# An antibody Fv against ribonuclease P protein component 1

An arginine on a strand of ribonuclease P protein component 1 reaches both chains of this antibody Fv. Other arginines lie close by, while the rest of the site offers glutamines, acidic residues and nonpolar surface. All structures and outcomes here are a structural model's predictions and have not been verified by experiment.

Target sequence: MITPQNILRHELTGLDVRVEQAQNQYLNGISGLVVRETRHMVFVKTGTGVKKVAKKGVIFRFTLPSGKRVDVTGAVLDMAPEKRINMRIKR

Starting Fv: VH: QVQLVQSGAELKKPGSSVKVSCKASGYDFLLNSMNWVKQAPGQGLEWIGRIYVLVDLTHYNQDFKDKATLTVDKSTNTAYMELSSLRSEDTAVYYCARKESSELDDWGQGTLVTVSS VL: DIQMTQSPSTLSASVGDRVTITCKASENIYDELSWYQQKPGKAPKLLIYGASNLQTGVPSRFSGSGSGTDFTLTISSLQPDDFATYYCGQDYSRSETFGQGTKVEVK

Predicted complex (target, then binder):
């Protein structure tokens, strides 16, 4: 079960997301479904098409399957998805 | 367990500044935001702003953008709020608070700042 | 900014009473509303998140309901520990706002 404490080790595809705050103001308010993730980017299906959002410089708000919402600093996500999912998270 | 321990009460003169600290423990300080809230005597809660600690990214309530400055010291897990050009209406209890699930889950004990001549 | 309006401002009640407090948002905030309890000299305490979810450690006599613009906090049977001031707050917008508070006091 994906939780606020383990989201960094989970695949992001399939989660609802909103750009909560971005250094590039053009990105603010982008929301939709994560359809793809690469080393540096999250691809968000919105009502108007798929937007490519750089992980760095962005605070994402993900909605978990439980309904909980979690703000994640995109810089922490800025690595290959395969590497991130397999990393050990110290408590 | 999460603890937010704030610096002690301050008595300040008009025109001066004050820096309130909030030392965090019991969670990953870098992966959370720190929020600040004002409560004037006998009044309700007013959100001042927040800082996303890892990246030093801030967002302020418009009413406080020229009053408050939020910073962090990552090496000591401490958040700071500085209030400038103090006036009598800045007299209040100031809280720090952090979010885990998009709500203000944990609060500091509050810091009374009194501004008088 | 999204304005949050609570009613009533003050409520007198006795132990055992069912207490209902309302909160109205000036625009749709979906379910991104929280309820806080504050006692004199103390920091606020989170009771309810996401409009209806009970925070860990909060007694089950507290419940929240509503979505969109109209929200309600209910205490099913008021206890002595529940005399306090209650605030709603929204985190849908980037700038958080709170209701003005509802003081629940001894009748």

Numbering is sequential along each chain. Antibody residues are marked heavy-chain or light-chain, and their contact partners belong to the target. Each candidate is made from, and compared with, the running best, initially the starting Fv.

## Heavy-chain Leu54 to Asp

Heavy-chain Leu54, in CDR-H2, packs against Thr73. Changing it to Asp is predicted to diminish binding sharply, and no reliable complex emerges. A carboxylate probably pays too much to shed water beside this uncharged patch.

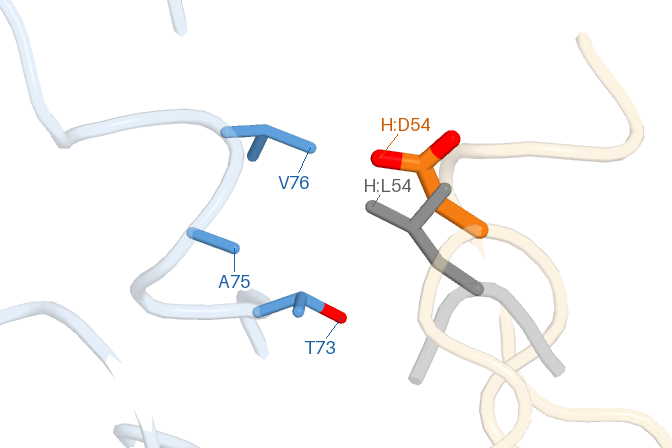
Heavy-chain Leu54 to Asp near Thr73, Ala75 and Val76, with the old side chain gray, the new one orange and target residues blue. These views use one predicted model apiece and draw its polar contacts as dashes; the text follows the consensus of the predictions, so the two can differ.

## Heavy-chain Leu54 to Phe

The same leucine on Thr73 becomes Phe. Predicted binding is essentially unchanged, and the leucine stays. The ring extends to Ala75 and Val76, and heavy-chain Leu31 gains Leu8. Lost hydrogen bonds, from heavy-chain Tyr52 to Asp71 and the light-chain Tyr92 backbone to Arg18, may cancel the extra packing.

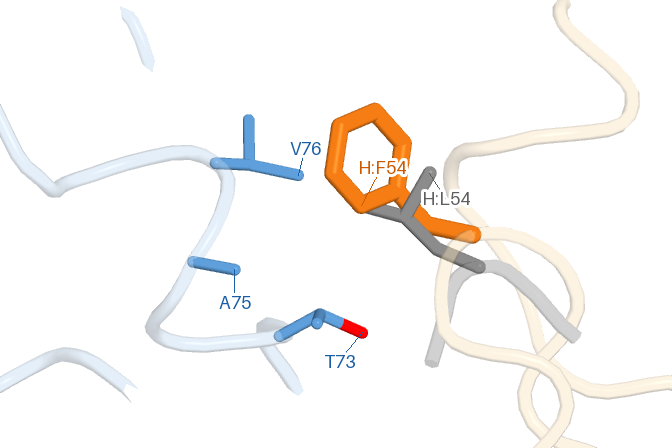
Heavy-chain Leu54 to Phe, with target Thr73, Ala75 and Val76.

## Heavy-chain Tyr52 to Ile and Ser101 to Glu

Heavy-chain Tyr52 lies against Gln21 and Ile59 and hydrogen-bonds to Asp71, while heavy-chain Ser101, in CDR-H3, grazes Lys68 and Arg69. The calculation strongly disfavors the pair and finds no trustworthy pose. Ile cannot supply the hydrogen bond, though either change could be responsible.

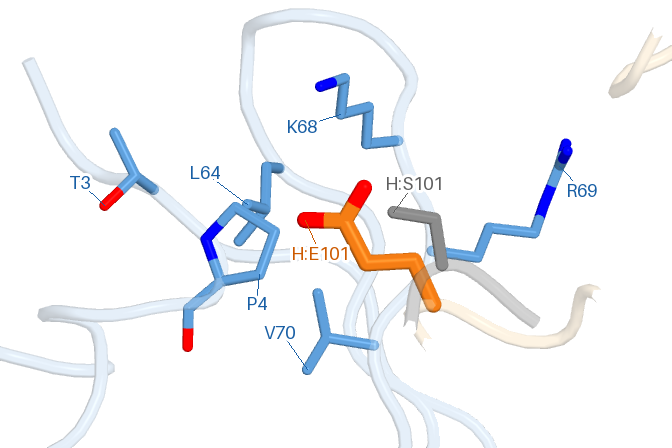
Heavy-chain Ser101 to Glu, overlaid on the earlier pose, near target Pro4, Lys68 and Arg69.

## Light-chain Arg94 to Val

Light-chain Arg94, in CDR-L3, rests on Glu20 and hydrogen-bonds to its backbone. With Val, predicted binding falls steeply and the placement becomes uncertain. A short nonpolar side chain presumably lacks the reach and hydrogen-bond donors this contact needs.

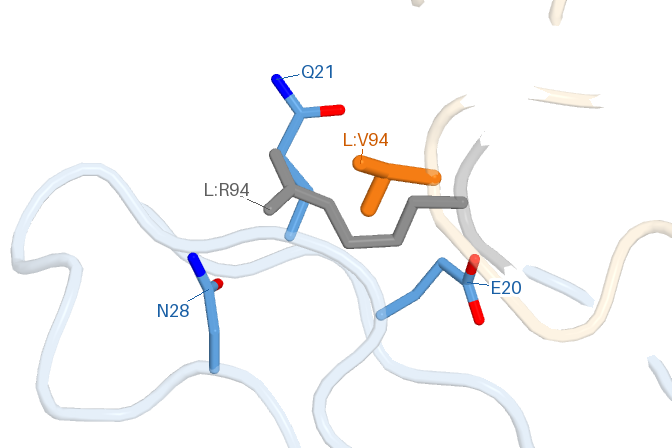
Light-chain Arg94 to Val, with target Glu20, Gln21 and Asn28.

## Heavy-chain Tyr52 to Ile and light-chain Asp91 to Glu

Heavy-chain Tyr52 contacts Gln21, Ile59 and Asp71. Light-chain Asp91 sits near the like-charged Glu20 and holds Arg61 by a salt bridge and a backbone hydrogen bond. This candidate is heavily disfavored, with no dependable pose. Losing the tyrosine is again a suspect, but a longer acid could also misalign the salt bridge.

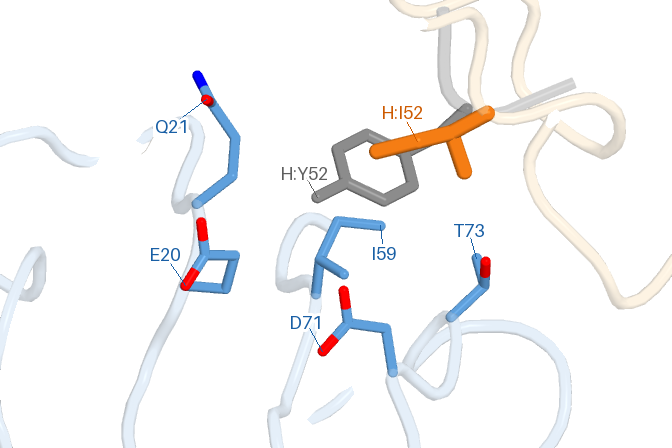
Heavy-chain Tyr52 to Ile, with target Gln21, Ile59 and Asp71.

## Heavy-chain Leu31 to Tyr and Ser101 to Arg

Heavy-chain Leu31, in CDR-H1, packs on Val76, and heavy-chain Ser101 skims Lys68 and Arg69. Together the changes are predicted to diminish binding greatly, leaving the complex poorly defined. Crowding at Val76 and repulsion from the basic residues are both plausible causes.

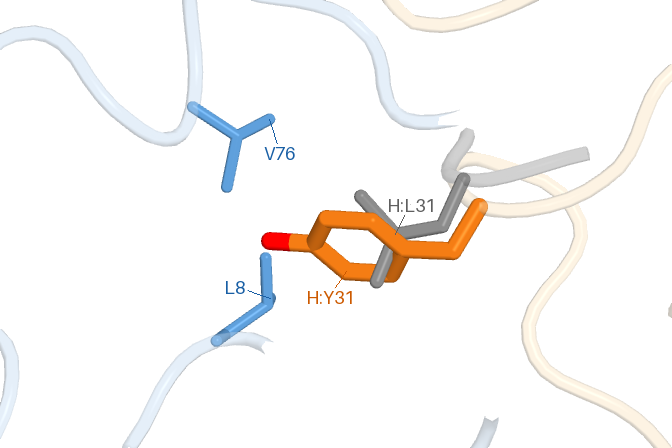
Heavy-chain Leu31 to Tyr, overlaid on the earlier pose, with target Leu8 and Val76.

## Heavy-chain Ser102 to Lys

Heavy-chain Ser102 sits against Arg69. The calculation strongly disfavors Lys and cannot place the antibody with confidence. A long, positive side chain is likely unwelcome near Arg61 and Arg69.

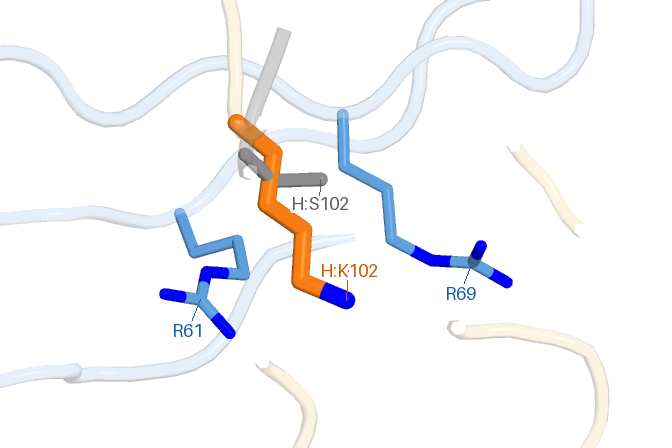
Heavy-chain Ser102 to Lys, with target Arg61 and Arg69.

## Heavy-chain Ser102 to Asn

The serine against Arg69 now becomes Asn. Predicted binding holds about level, and Ser is retained. Asn makes no lasting target contact, while heavy-chain Tyr52 adds packing on Asp71. This suggests that Lys suffers from its charge or length more than from losing the serine's contact.

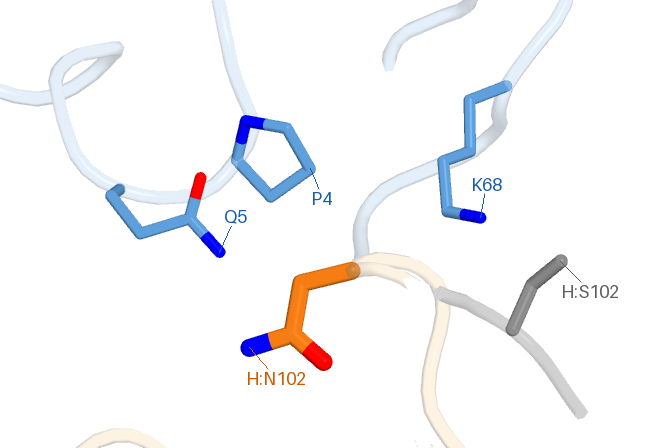
Heavy-chain Ser102 to Asn, with the old antibody overlaid on the new pose, near target Pro4, Gln5 and Lys68.

## Light-chain Glu32 to Trp

Light-chain Glu32, in CDR-L1, forms salt bridges with Arg18, Arg61 and Arg69 and also packs on Arg69. Trp is predicted to boost binding, and this candidate becomes the running best.

The indole packs against all of these arginines, and heavy-chain Tyr52 gains packing on Asp71. A broad aromatic face can offer arginines cation–π interactions at a lower desolvation cost than a carboxylate, which may outweigh the lost salt bridges. Light-chain Asp31 and Asp91 still provide negative charge nearby.

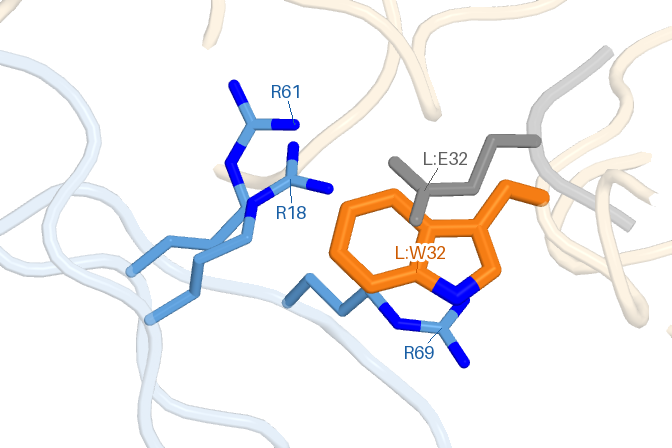
Light-chain Glu32 to Trp, with target Arg18, Arg61 and Arg69.

## Heavy-chain Leu57 to Tyr and light-chain Arg94 to Met

In the running best, heavy-chain Leu57 packs on Gln21 and Ile59, and light-chain Arg94 hydrogen-bonds to the Glu20 backbone. The calculation disfavors this combination. Tyr keeps the leucine's partners and adds packing and a hydrogen bond with Gln23, but Met only brushes Glu20. Given the Val result, losing the arginine is the likelier cost.

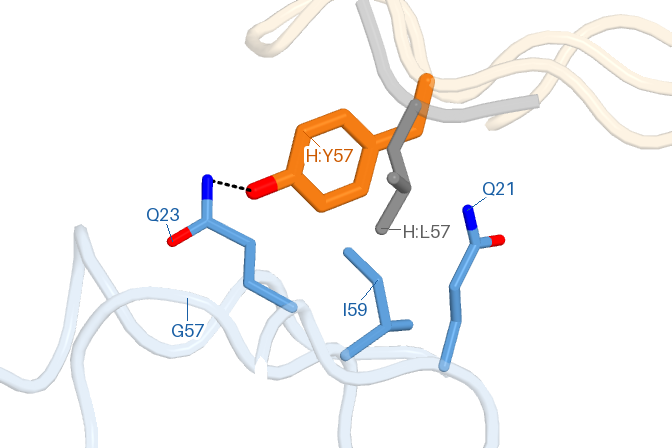
Heavy-chain Leu57 to Tyr, with target Gln21, Gln23 and Ile59.

## Heavy-chain Lys99 to Trp and Ser101 to Glu

Heavy-chain Lys99 lies close to the like-charged Arg61, and heavy-chain Ser101 lightly touches Lys68 and Arg69. The pair is predicted to diminish binding substantially.

Trp packs on Arg61, Arg69 and Asp71, while Glu meets Pro4, hydrogen-bonds to Gln5 and forms a salt bridge with Lys68. However, heavy-chain Tyr52 loses Asp71, and the heavy-chain Thr58 backbone loses its hydrogen bond to Gln21. The added bulk may shift CDR-H2 away from contacts worth more than the new ones.

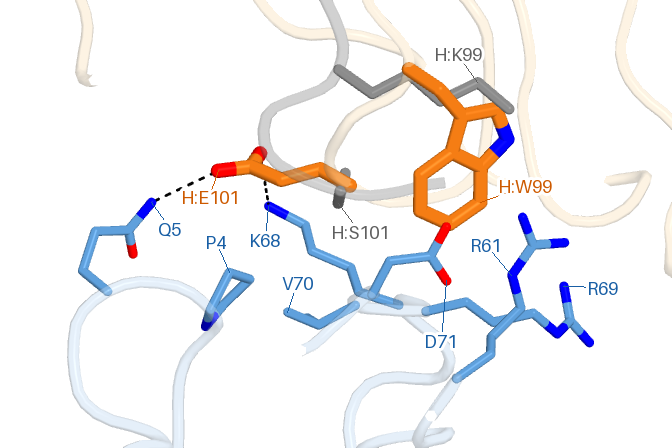
Heavy-chain Lys99 to Trp and Ser101 to Glu, with target Gln5, Arg61, Lys68, Arg69 and Asp71.

## Heavy-chain Lys99 to Asn and light-chain Arg94 to Met

These changes replace the heavy-chain lysine near Arg61 and the light-chain arginine bonded to Glu20. The candidate is strongly disfavored, and no credible pose results. Any relief of repulsion appears insufficient, although the effect of Asn cannot be separated from that of Met.

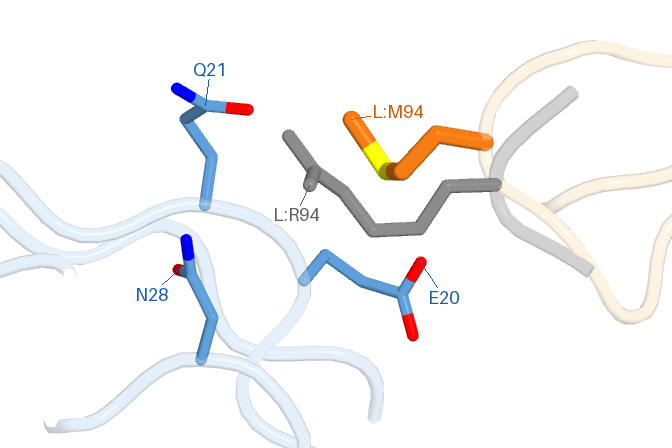
Light-chain Arg94 to Met, with target Glu20, Gln21 and Asn28.

## Heavy-chain Leu54 to Asn and light-chain Trp32 to Tyr

Heavy-chain Leu54 rests on Thr73, and light-chain Trp32 spans Arg18, Arg61 and Arg69. Predicted binding diminishes with this pair. Asn makes only glancing contact with Thr73 and Val76, and Tyr packs on Arg69 alone. Heavy-chain Leu57 also loses Gln21, and light-chain Arg94 its hydrogen bond to Glu20. Reduced packing at either changed position could contribute.

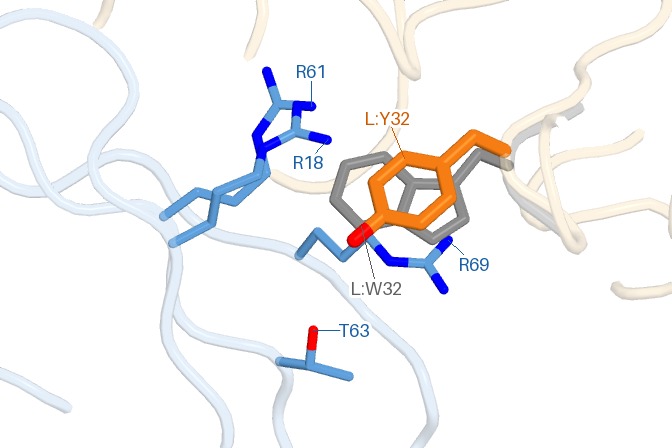
Light-chain Trp32 to Tyr, with target Arg18, Arg61 and Arg69.

## Heavy-chain Ser101 to Gln and light-chain Tyr49 to Ala

Heavy-chain Ser101 grazes Lys68 and Arg69, while light-chain Tyr49, a framework residue, packs against Lys68. The calculation disfavors the changes by a wide margin. Gln reaches Pro4, but Ala has no steady partner. Uncovering Lys68 may be costly, as may enlarging the serine.

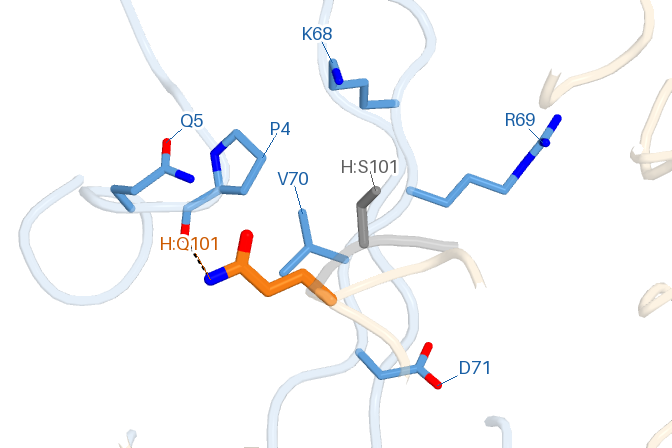
Heavy-chain Ser101 to Gln, with target Pro4, Lys68 and Arg69.

## Heavy-chain Leu57 to Met and light-chain Tyr92 to Phe

Heavy-chain Leu57 packs on Gln21 and Ile59, and light-chain Tyr92 hydrogen-bonds to Arg18 through its backbone. The calculation favors this candidate, and both changes enter the running best. Met and Phe keep the same partners, so the contacts do not explain the gain. Flexible Met may fit more closely, and the backbone bond needs no tyrosine hydroxyl, but neither change is tested alone.

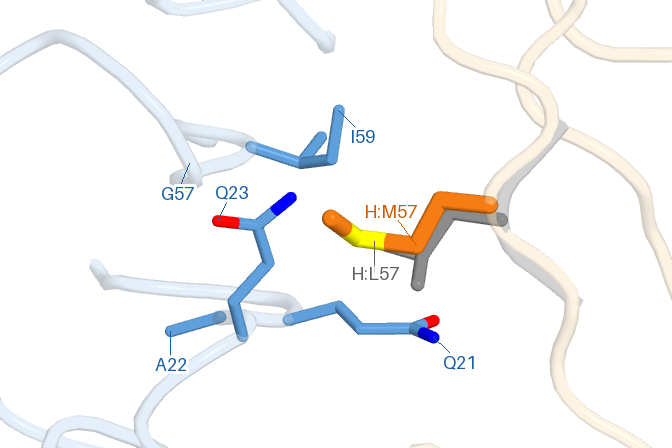
Heavy-chain Leu57 to Met, with target Gln21, Gln23 and Ile59.

## Heavy-chain Asp28 to Asn and light-chain Gln55 to Glu

Heavy-chain Asp28 just reaches Lys90 and Arg91, whereas light-chain Gln55 has no persistent target contact. The changes are predicted to diminish binding. Neither new residue engages the target steadily, and heavy-chain Leu31 loses Val76. Removing a negative charge near the target's basic tail may loosen CDR-H1, though Glu could also contribute.

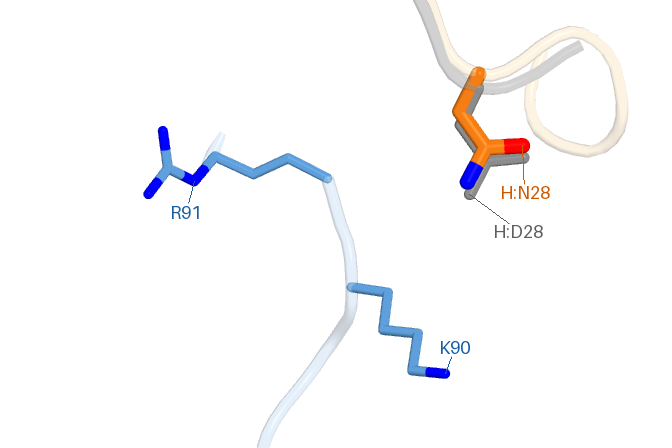
Heavy-chain Asp28 to Asn, with target Lys90 and Arg91.

## Heavy-chain Ser101 to Pro

Heavy-chain Ser101 now lightly touches Lys68, Arg69 and Val70. Pro is disfavored by the calculation. It packs on those residues and Pro4, its backbone hydrogen-bonds to Arg91, and heavy-chain Glu100 gains a salt bridge with Arg91. These contacts do not account for the decline; proline may constrain the loop unfavorably.

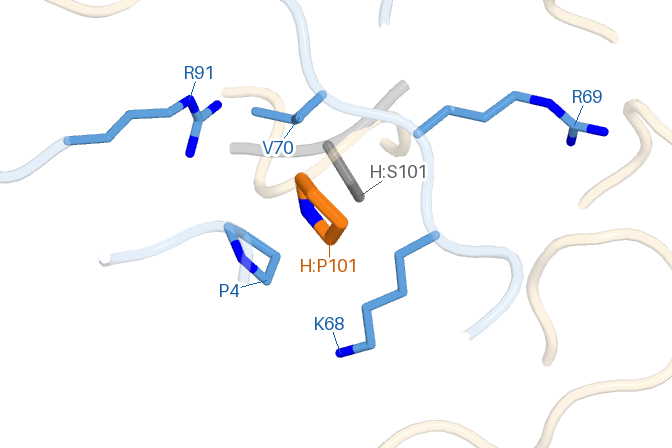
Heavy-chain Ser101 to Pro, with target Pro4, Lys68, Arg69, Val70 and Arg91.

## Heavy-chain Glu100 to Asp

Heavy-chain Glu100 packs on Pro4 and hydrogen-bonds to Gln5. Asp leaves predicted binding much the same, so Glu remains. The shorter acid trades those contacts for a salt bridge with Arg91, which also lies near the like-charged heavy-chain Arg98. The exchange appears roughly even.

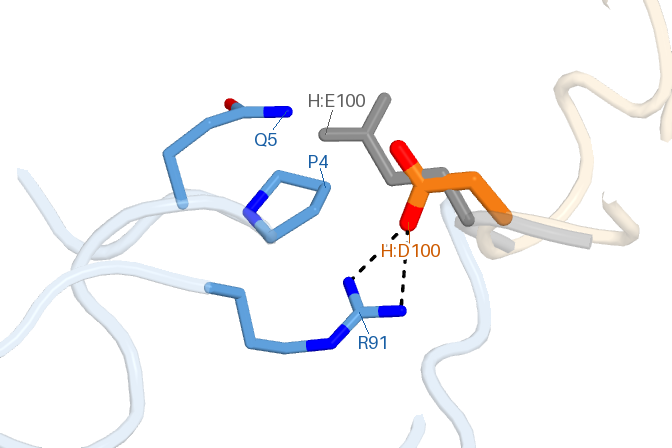
Heavy-chain Glu100 to Asp, with target Pro4, Gln5 and Arg91.

## The overall best design

The best design carries light-chain Glu32 to Trp, heavy-chain Leu57 to Met and light-chain Tyr92 to Phe. It is predicted to bind far better than the starting Fv, with moderate confidence in the modelled interface.

Final Fv: VH: QVQLVQSGAELKKPGSSVKVSCKASGYDFLLNSMNWVKQAPGQGLEWIGRIYVLVDMTHYNQDFKDKATLTVDKSTNTAYMELSSLRSEDTAVYYCARKESSELDDWGQGTLVTVSS VL: DIQMTQSPSTLSASVGDRVTITCKASENIYDWLSWYQQKPGKAPKLLIYGASNLQTGVPSRFSGSGSGTDFTLTISSLQPDDFATYYCGQDFSRSETFGQGTKVEVK

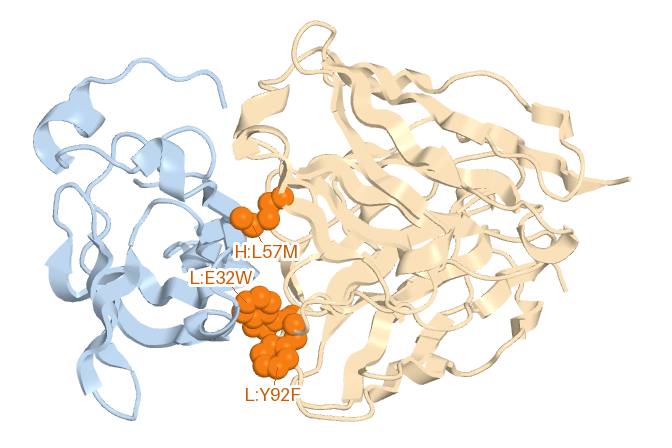
The final complex, with the target pale blue, the antibody pale orange and side chains that differ from the start as orange spheres.

## What the target wants from a binder

At the target's Arg18, Arg61 and Arg69, the predictions favor a broad aromatic, light-chain Trp32, flanked by the salt bridges of light-chain Asp31 and Asp91. They also favor keeping light-chain Arg94 at the Glu20 backbone. Light-chain Tyr49 on Lys68 and heavy-chain Tyr52 on Ile59 and Asp71 look worth preserving, although they are only replaced alongside other changes.

The preferred CDR-H2 surface is largely nonpolar: Leu or Phe at heavy-chain position 54 against Thr73, and Met at heavy-chain position 57 against Gln21 and Ile59, the latter supported only together with light-chain Phe92. In CDR-H3, the predictions favor Ser at heavy-chain position 101 and accept Ser or Asn at 102 and either acid at 100.

They argue against an acid beside Thr73, a lysine beside Arg69, a nonpolar residue facing Glu20, and added bulk in CDR-H3 that comes at the expense of existing hydrogen bonds to Gln21 and Asp71.